# Tuning a nanobody against a ThiamineS protein

The starting design was a 115-residue nanobody that the modelling could not place with confidence on its target, the ThiamineS protein of Dethiobacter alkaliphilus. All structures and binding changes described here were computed, and none was measured at the bench.

Target sequence: MKVIRVFLHNFLDTYSGQGPETELEILDGWQVRDVLAAIGIEPEIIGVVLVNKKLADKDTEIKANDRVDLYPLFGGG

Starting nanobody: QVQLQESGGGLVQAGGSLRLSCAVSGITVSNYDVYWYRQAPGKQRELVAIIFSDGDTVYADSAKGRFTISRDNTKNTVYLQMDNLKPEDTAVYYCNAVNRYGGYWGQGTQVTVSS

A model of the two together, with the target as the first chain:
Amino acid sequence: MKVIRVFLHNFLDTYSGQGPETELEILDGWQVRDVLAAIGIEPEIIGVVLVNKKLADKDTEIKANDRVDLYPLFGGG
Amino acid sequence: QVQLQESGGGLVQAGGSLRLSCAVSGITVSNYDVYWYRQAPGKQRELVAIIFSDGDTVYADSAKGRFTISRDNTKNTVYLQMDNLKPEDTAVYYCNAVNRYGGYWGQGTQVTVSS
């Protein structure tokens, strides 16, 4: 079973209806945008993605035991 | 009322340096994650650097090794030191302070790097 940890920062936990940390089962070949789809977050509201504490993007492939931190793109810009 | 005021932009030759400041009033800046973004004409706004409330930092690939984000809590100010500037760094630079409840933007400061 392939699992990652997903951390939702700032107001994302409230916006998504998820808690600030969740575990997610993944499939081979998943990218960050697949994680967003699985947890119900539109990619456009995400401003920053970290994978294993390194800056990444929505096309970054994820692997079992990865840590994904998600931060919002705050409006007004 | 909260204000973020960017300063320190200007015209500089390639290879030069600038230090941008984001002076913050109305909030305690160390309770926020502070982002520097930039936007060149006709391009999407892109992340440059982050300083998190706990002091950790993250840099976009375009900034690594050349730019340094820092915070002075006694001045309630976040800085972006930009070294070895290139023409592709030309943009309006914005600071953005975000916490659990929302966020605030500055009005931006222009950086122009001539070849």

Residues are numbered sequentially along each chain, not by an antibody scheme. Each round tested one swap on the template, meaning the best design up to that point.

## Round 1: F52V

F52V, in CDR2, scored below the starting design. The swap traded an aromatic ring for a small branched side chain, but neither version docked convincingly, so the drop could not be traced to a contact. Phe52 stayed.

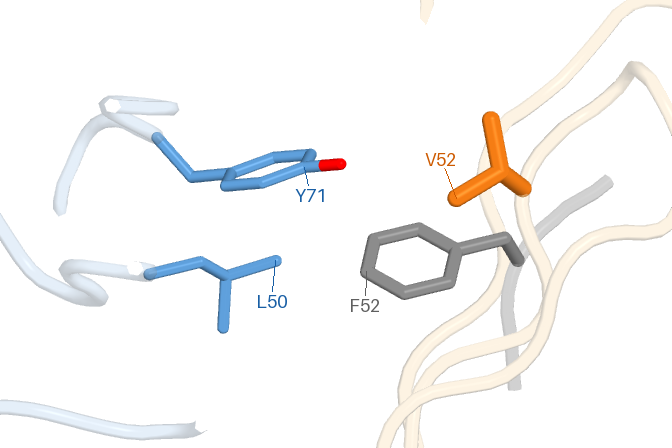
F52V near target Leu50 and Tyr71, with the old side chain in gray, the new one in orange and target residues in blue. These views use one predicted model apiece and draw its polar contacts as dashes; only those that persist from model to model count as bonds in the text.

## Round 2: D56E

With D56E, also in CDR2, predicted affinity was about the same. Glu56 reaches one carbon further than aspartate, and it formed a salt bridge with target Lys53. Exposed charge pairs often gain little over contact with water, which may explain the flat result. The template was unchanged.

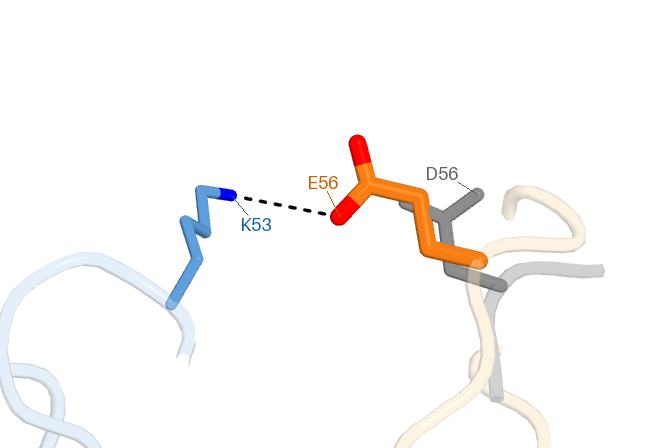
D56E beside target Lys53.

## Round 3: Y59T

Y59T left the score roughly level. The placement remained uncertain with either tyrosine or threonine at this CDR2 position, so there was little to learn about its chemistry. The swap was not kept.

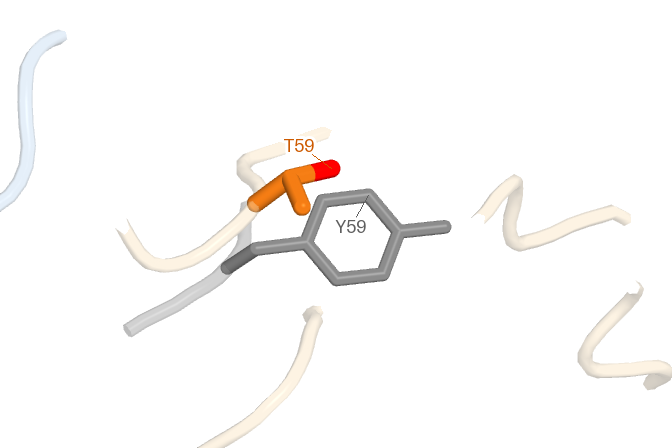
Y59T, with no target residue close enough to draw.

## Round 4: D56Y

D56Y made the modelled interaction stronger. Where the aspartate design had no reliable placement, Tyr56 lay against target Lys53 and hydrogen-bonded to its backbone. A lysine offers a hydrocarbon stem as well as a charge, and the comparison with Glu56 suggested that packing and backbone bonding were worth more here than charge pairing. This design became the template.

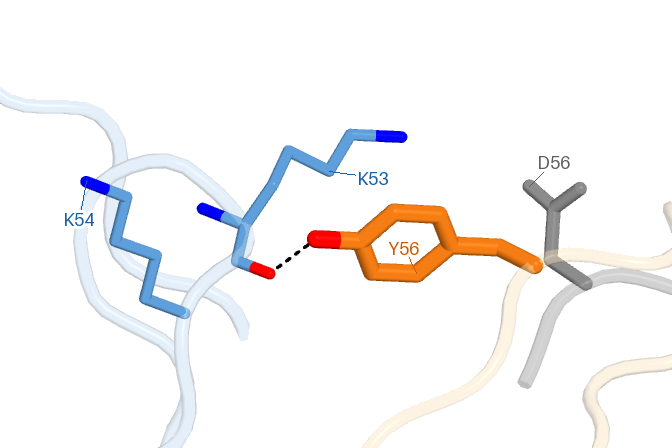
D56Y with target Lys53 and Lys54.

## Round 5: R100T

Predicted affinity was lower with R100T, in CDR3. The binder's Arg100 had formed a salt bridge with target Asp13 and a hydrogen bond with Thr14. With the short, neutral threonine, the complex no longer had a dependable pose, suggesting that arginine helped anchor it. Arg100 was retained.

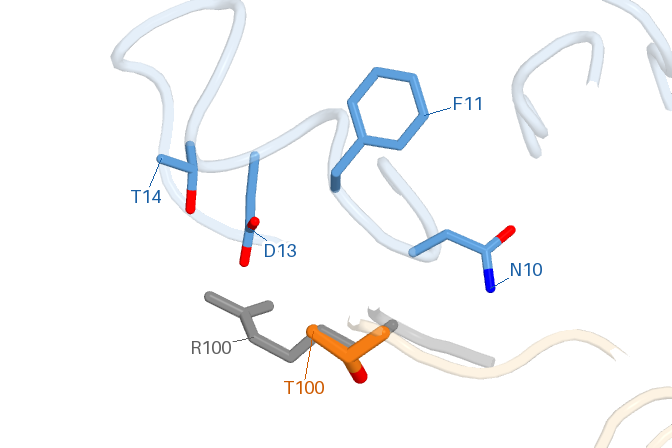
R100T with target Asn10, Phe11, Asp13 and Thr14.

## Round 6: N99G

The N99G variant was expected to be a stronger binder. Both Asn99 and Gly99 hydrogen-bonded to target Asn10 through their own backbone, while neighbouring Arg100 lost its bond to target Thr14. Those contacts did not account for a gain, but glycine may have let CDR3 bend more comfortably or sit closer. Gly99 was carried forward.

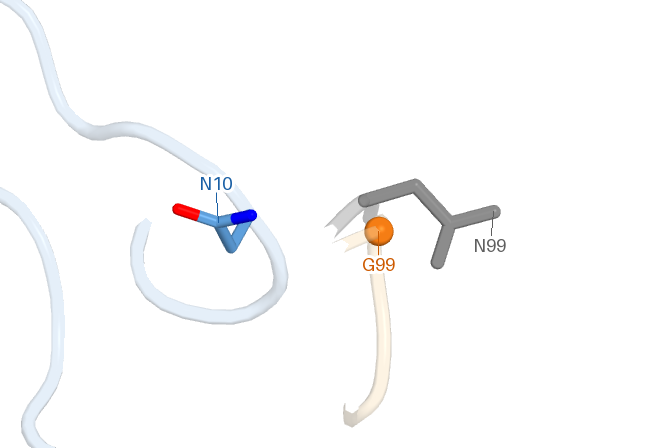
N99G next to target Asn10.

## Round 7: Y35R

Y35R, in CDR1, scored above the template. Arg35 kept the tyrosine's packing against target Val48 and added a hydrogen bond to the backbone of Pro72. Arginine can plausibly do both because it has a hydrocarbon stem and a tip rich in hydrogen-bond donors. The binder's framework Trp105 also gained a bond to the backbone of target Phe74 and lost contact with Gly77, so some of the benefit may have been indirect. Arg35 joined the template.

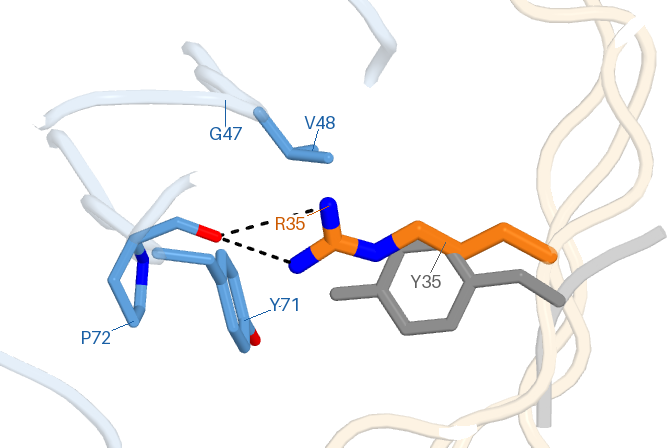
Y35R among target Gly47, Val48, Tyr71 and Pro72.

## Round 8: G99T

The modelled interaction weakened with G99T. The backbone bond from this CDR3 position to target Asn10 survived, so no lost contact explained the result. Threonine's branched side chain may have restricted the loop, and glycine stayed.

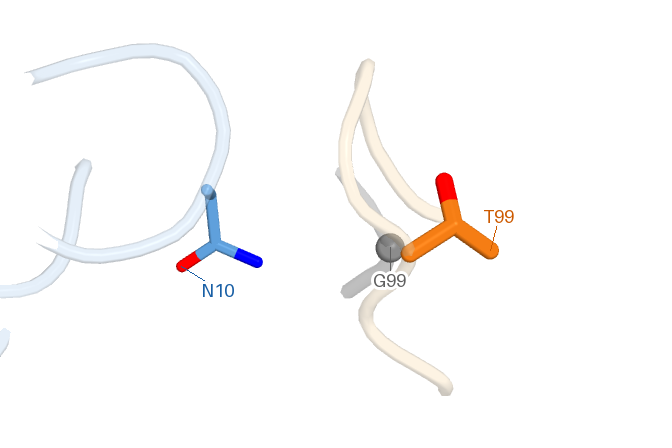
G99T next to target Asn10.

## Round 9: I50F

I50F, in CDR2, scored far below the template. The binder's Ile50 had rested against target Val48, whereas the phenylalanine variant could not be placed reliably. Both side chains are hydrophobic, so shape was the likely problem, with a rigid ring too bulky for the space. Ile50 was kept.

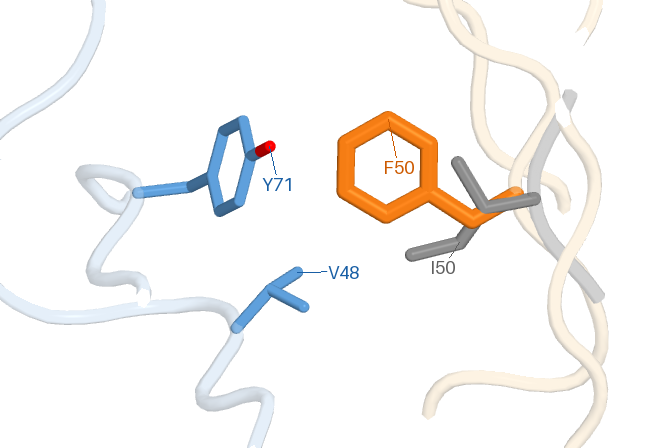
I50F near target Val48 and Tyr71.

## Round 10: G102E

Predicted affinity was much higher with G102E, in CDR3. Like the glycine before it, Glu102 only grazed target Phe74, so direct contacts did not explain the jump. A change in loop shape or longer-range electrostatics could have been responsible. The swap went into the template.

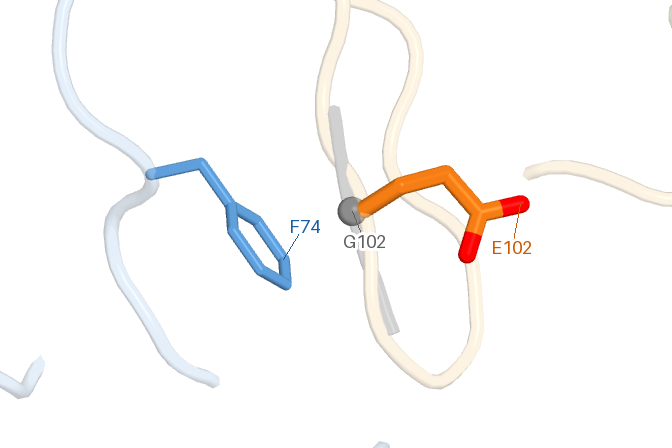
G102E near target Phe74.

## Round 11: G99A

G99A gave a design expected to be a much weaker binder. Ala99 kept the backbone bond to target Asn10, and the binder's framework Leu47 even picked up a contact with target Val48. Such a large cost for one methyl group suggested a very tight spot, or a backbone conformation best suited to glycine. Gly99 remained.

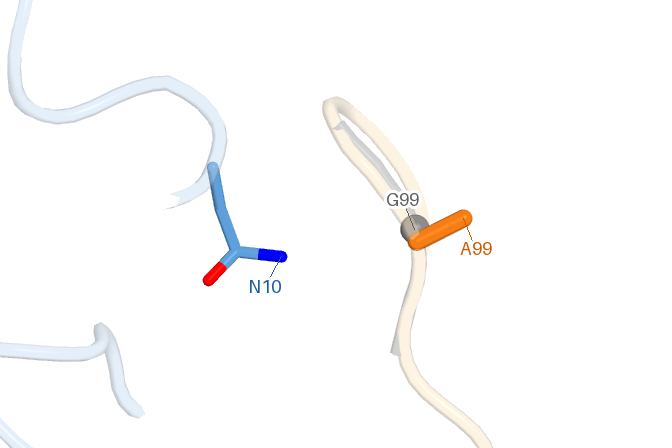
G99A next to target Asn10.

## Round 12: F52H

The modelled interaction became far weaker with F52H. In the template, Phe52 of CDR2 packed against both Leu50 and Tyr71 of the target. The smaller, more polar histidine held on to Tyr71 only, although binder Val58 gained a contact with target Leu55. Together with the earlier valine result, this pointed to a need for a large nonpolar ring, and Phe52 stayed.

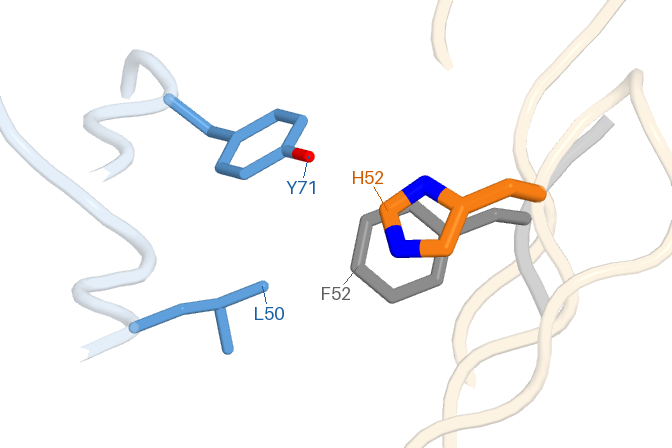
F52H with target Leu50 and Tyr71.

## Round 13: E102N

E102N scored below the template. Asn102 brushed target Phe74 as lightly as glutamate had, so the contacts again offered no explanation. Glutamate's charge or length may have mattered, since glycine and asparagine lack both. Glu102 was retained.

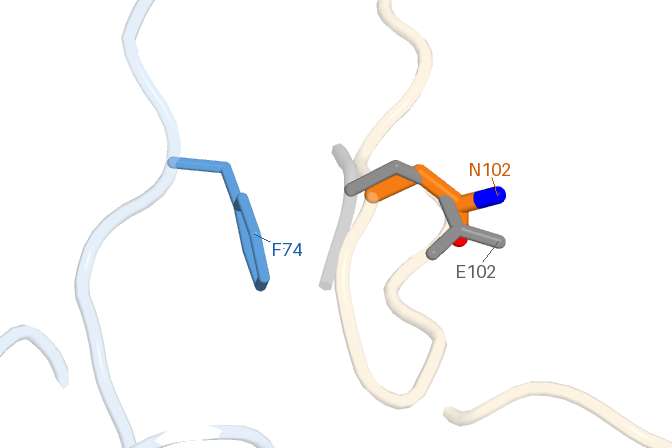
E102N near target Phe74.

## Round 14: G99D

With G99D, predicted affinity was far lower. The backbone bond to target Asn10 persisted once more. Glycine had now outscored asparagine, threonine, alanine and aspartate, so the simplest inference was that having a side chain at all was costly here. The template kept Gly99.

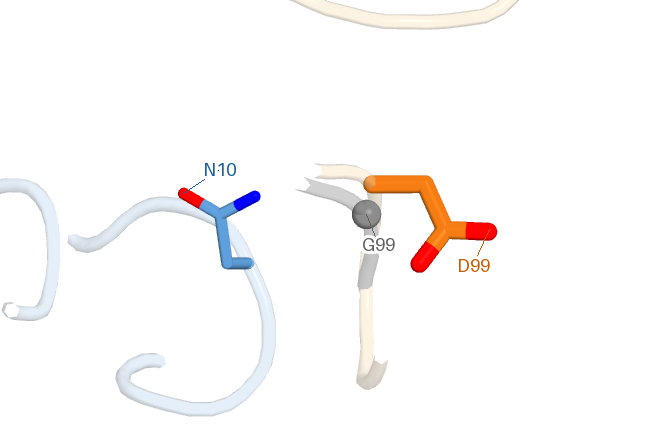
G99D next to target Asn10.

## Round 15: R100N

R100N was expected to bind more weakly. The binder's Arg100 had packed against target Asn10, hydrogen-bonded to its backbone, made a backbone-to-backbone bond with Phe11 and formed the salt bridge with Asp13. Asn100 preserved only the Phe11 bond, which needs no particular side chain. It probably lacked the reach and charge for the rest, and was discarded.

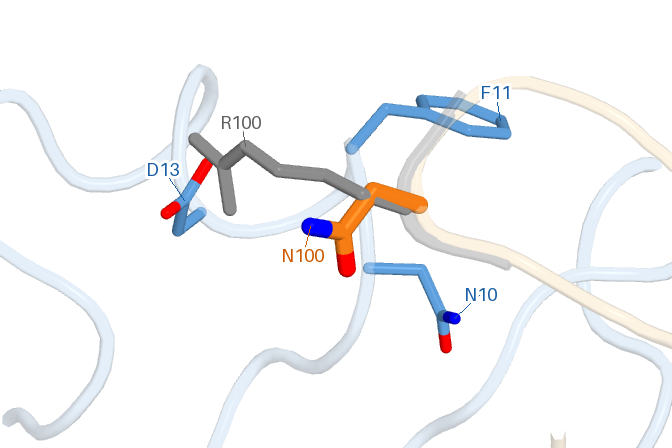
R100N with target Asn10, Phe11 and Asp13.

## Round 16: R100H

R100H also lowered predicted affinity. His100 reproduced arginine's contacts with target Asn10 and Phe11 but lacked the salt bridge to Asp13. That made this the clearest evidence for the charge pair, since histidine is shorter and mostly uncharged at neutral pH. Arg100 stayed.

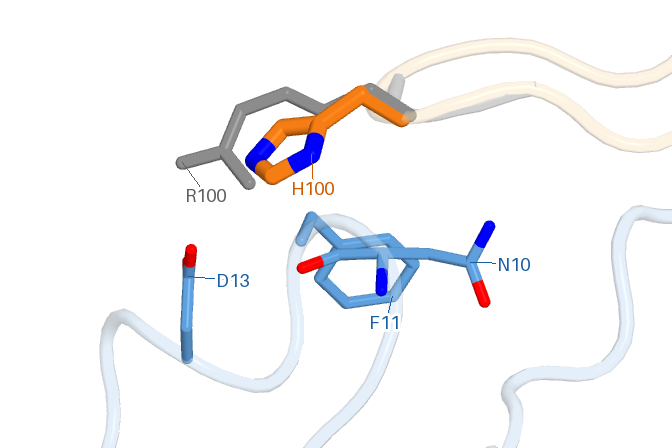
R100H with target Asn10, Phe11 and Asp13.

## Round 17: V98F

V98F, in CDR3, scored far below the template. Val98 had touched only Phe74 on the target, while Phe98 spread across Asn10, Phe11, Pro72, Phe74 and Gly75. Meanwhile, the binder's Trp105 lost its hydrogen bonds to the backbone of target Phe74 and Gly75, along with its packing on Gly76. The ring seemed to have crowded the target's C-terminal tail away from Trp105, so Val98 was kept.

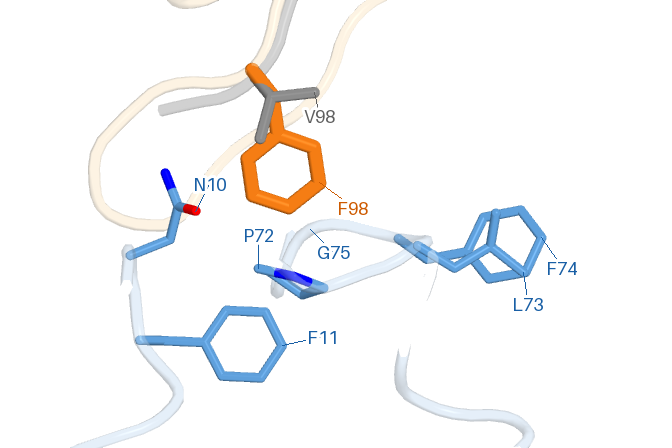
V98F among target Asn10, Phe11, Pro72, Leu73, Phe74 and Gly75.

## The final design

The best design was the one from round 10, carrying Y35R+D56Y+N99G+G102E. It scored far above the starting nanobody, and its predicted interface was confident.

Final nanobody: QVQLQESGGGLVQAGGSLRLSCAVSGITVSNYDVRWYRQAPGKQRELVAIIFSDGYTVYADSAKGRFTISRDNTKNTVYLQMDNLKPEDTAVYYCNAVGRYEGYWGQGTQVTVSS

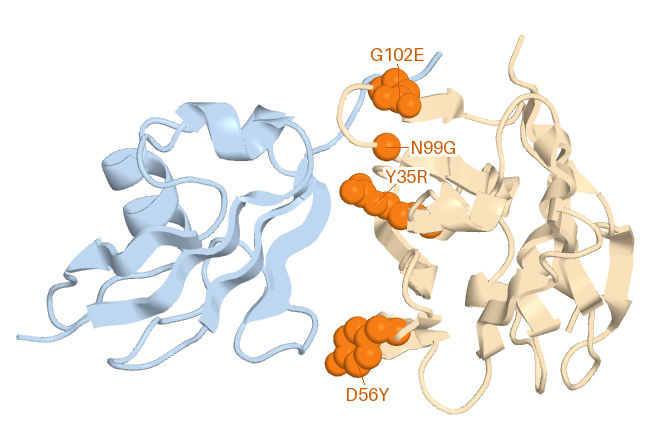
The whole final complex, with the target in pale blue, the binder in pale orange and the side chains that differ from the start as orange spheres.

## What this target wants from a binder

The predictions favored closely fitted nonpolar side chains over the target's strand residues Val48, Leu50 and Tyr71. The binder's Ile50 met Val48, Phe52 covered Leu50 and Tyr71, Val58 also touched Leu50, and framework Leu47 rested on nearby Leu55. Around this patch, they favored side chains that both pack and hydrogen-bond to the target's backbone: Arg35 at Val48 and Pro72, and Tyr56 at Lys53.

In CDR3, the models preferred glycine at 99, bonded through its backbone to target Asn10, and a long, positive arginine at 100 to reach Asp13. Binder Tyr101 packed on target Phe11, while a compact Val98 touched Phe74 and left Trp105 in contact with the tail from Phe74 to Gly76. Glutamate was favored at 102, for reasons the contacts did not reveal.

The predictions argued against a bulky ring at binder positions 50 or 98, a smaller or more polar residue at 52, any of the tested side chains at 99, and loss of the charged residue at 100 or 102. Extra contacts alone were a poor guide, since a new salt bridge at 56 changed little and the wider footprint of Phe98 came with a much weaker modelled interaction.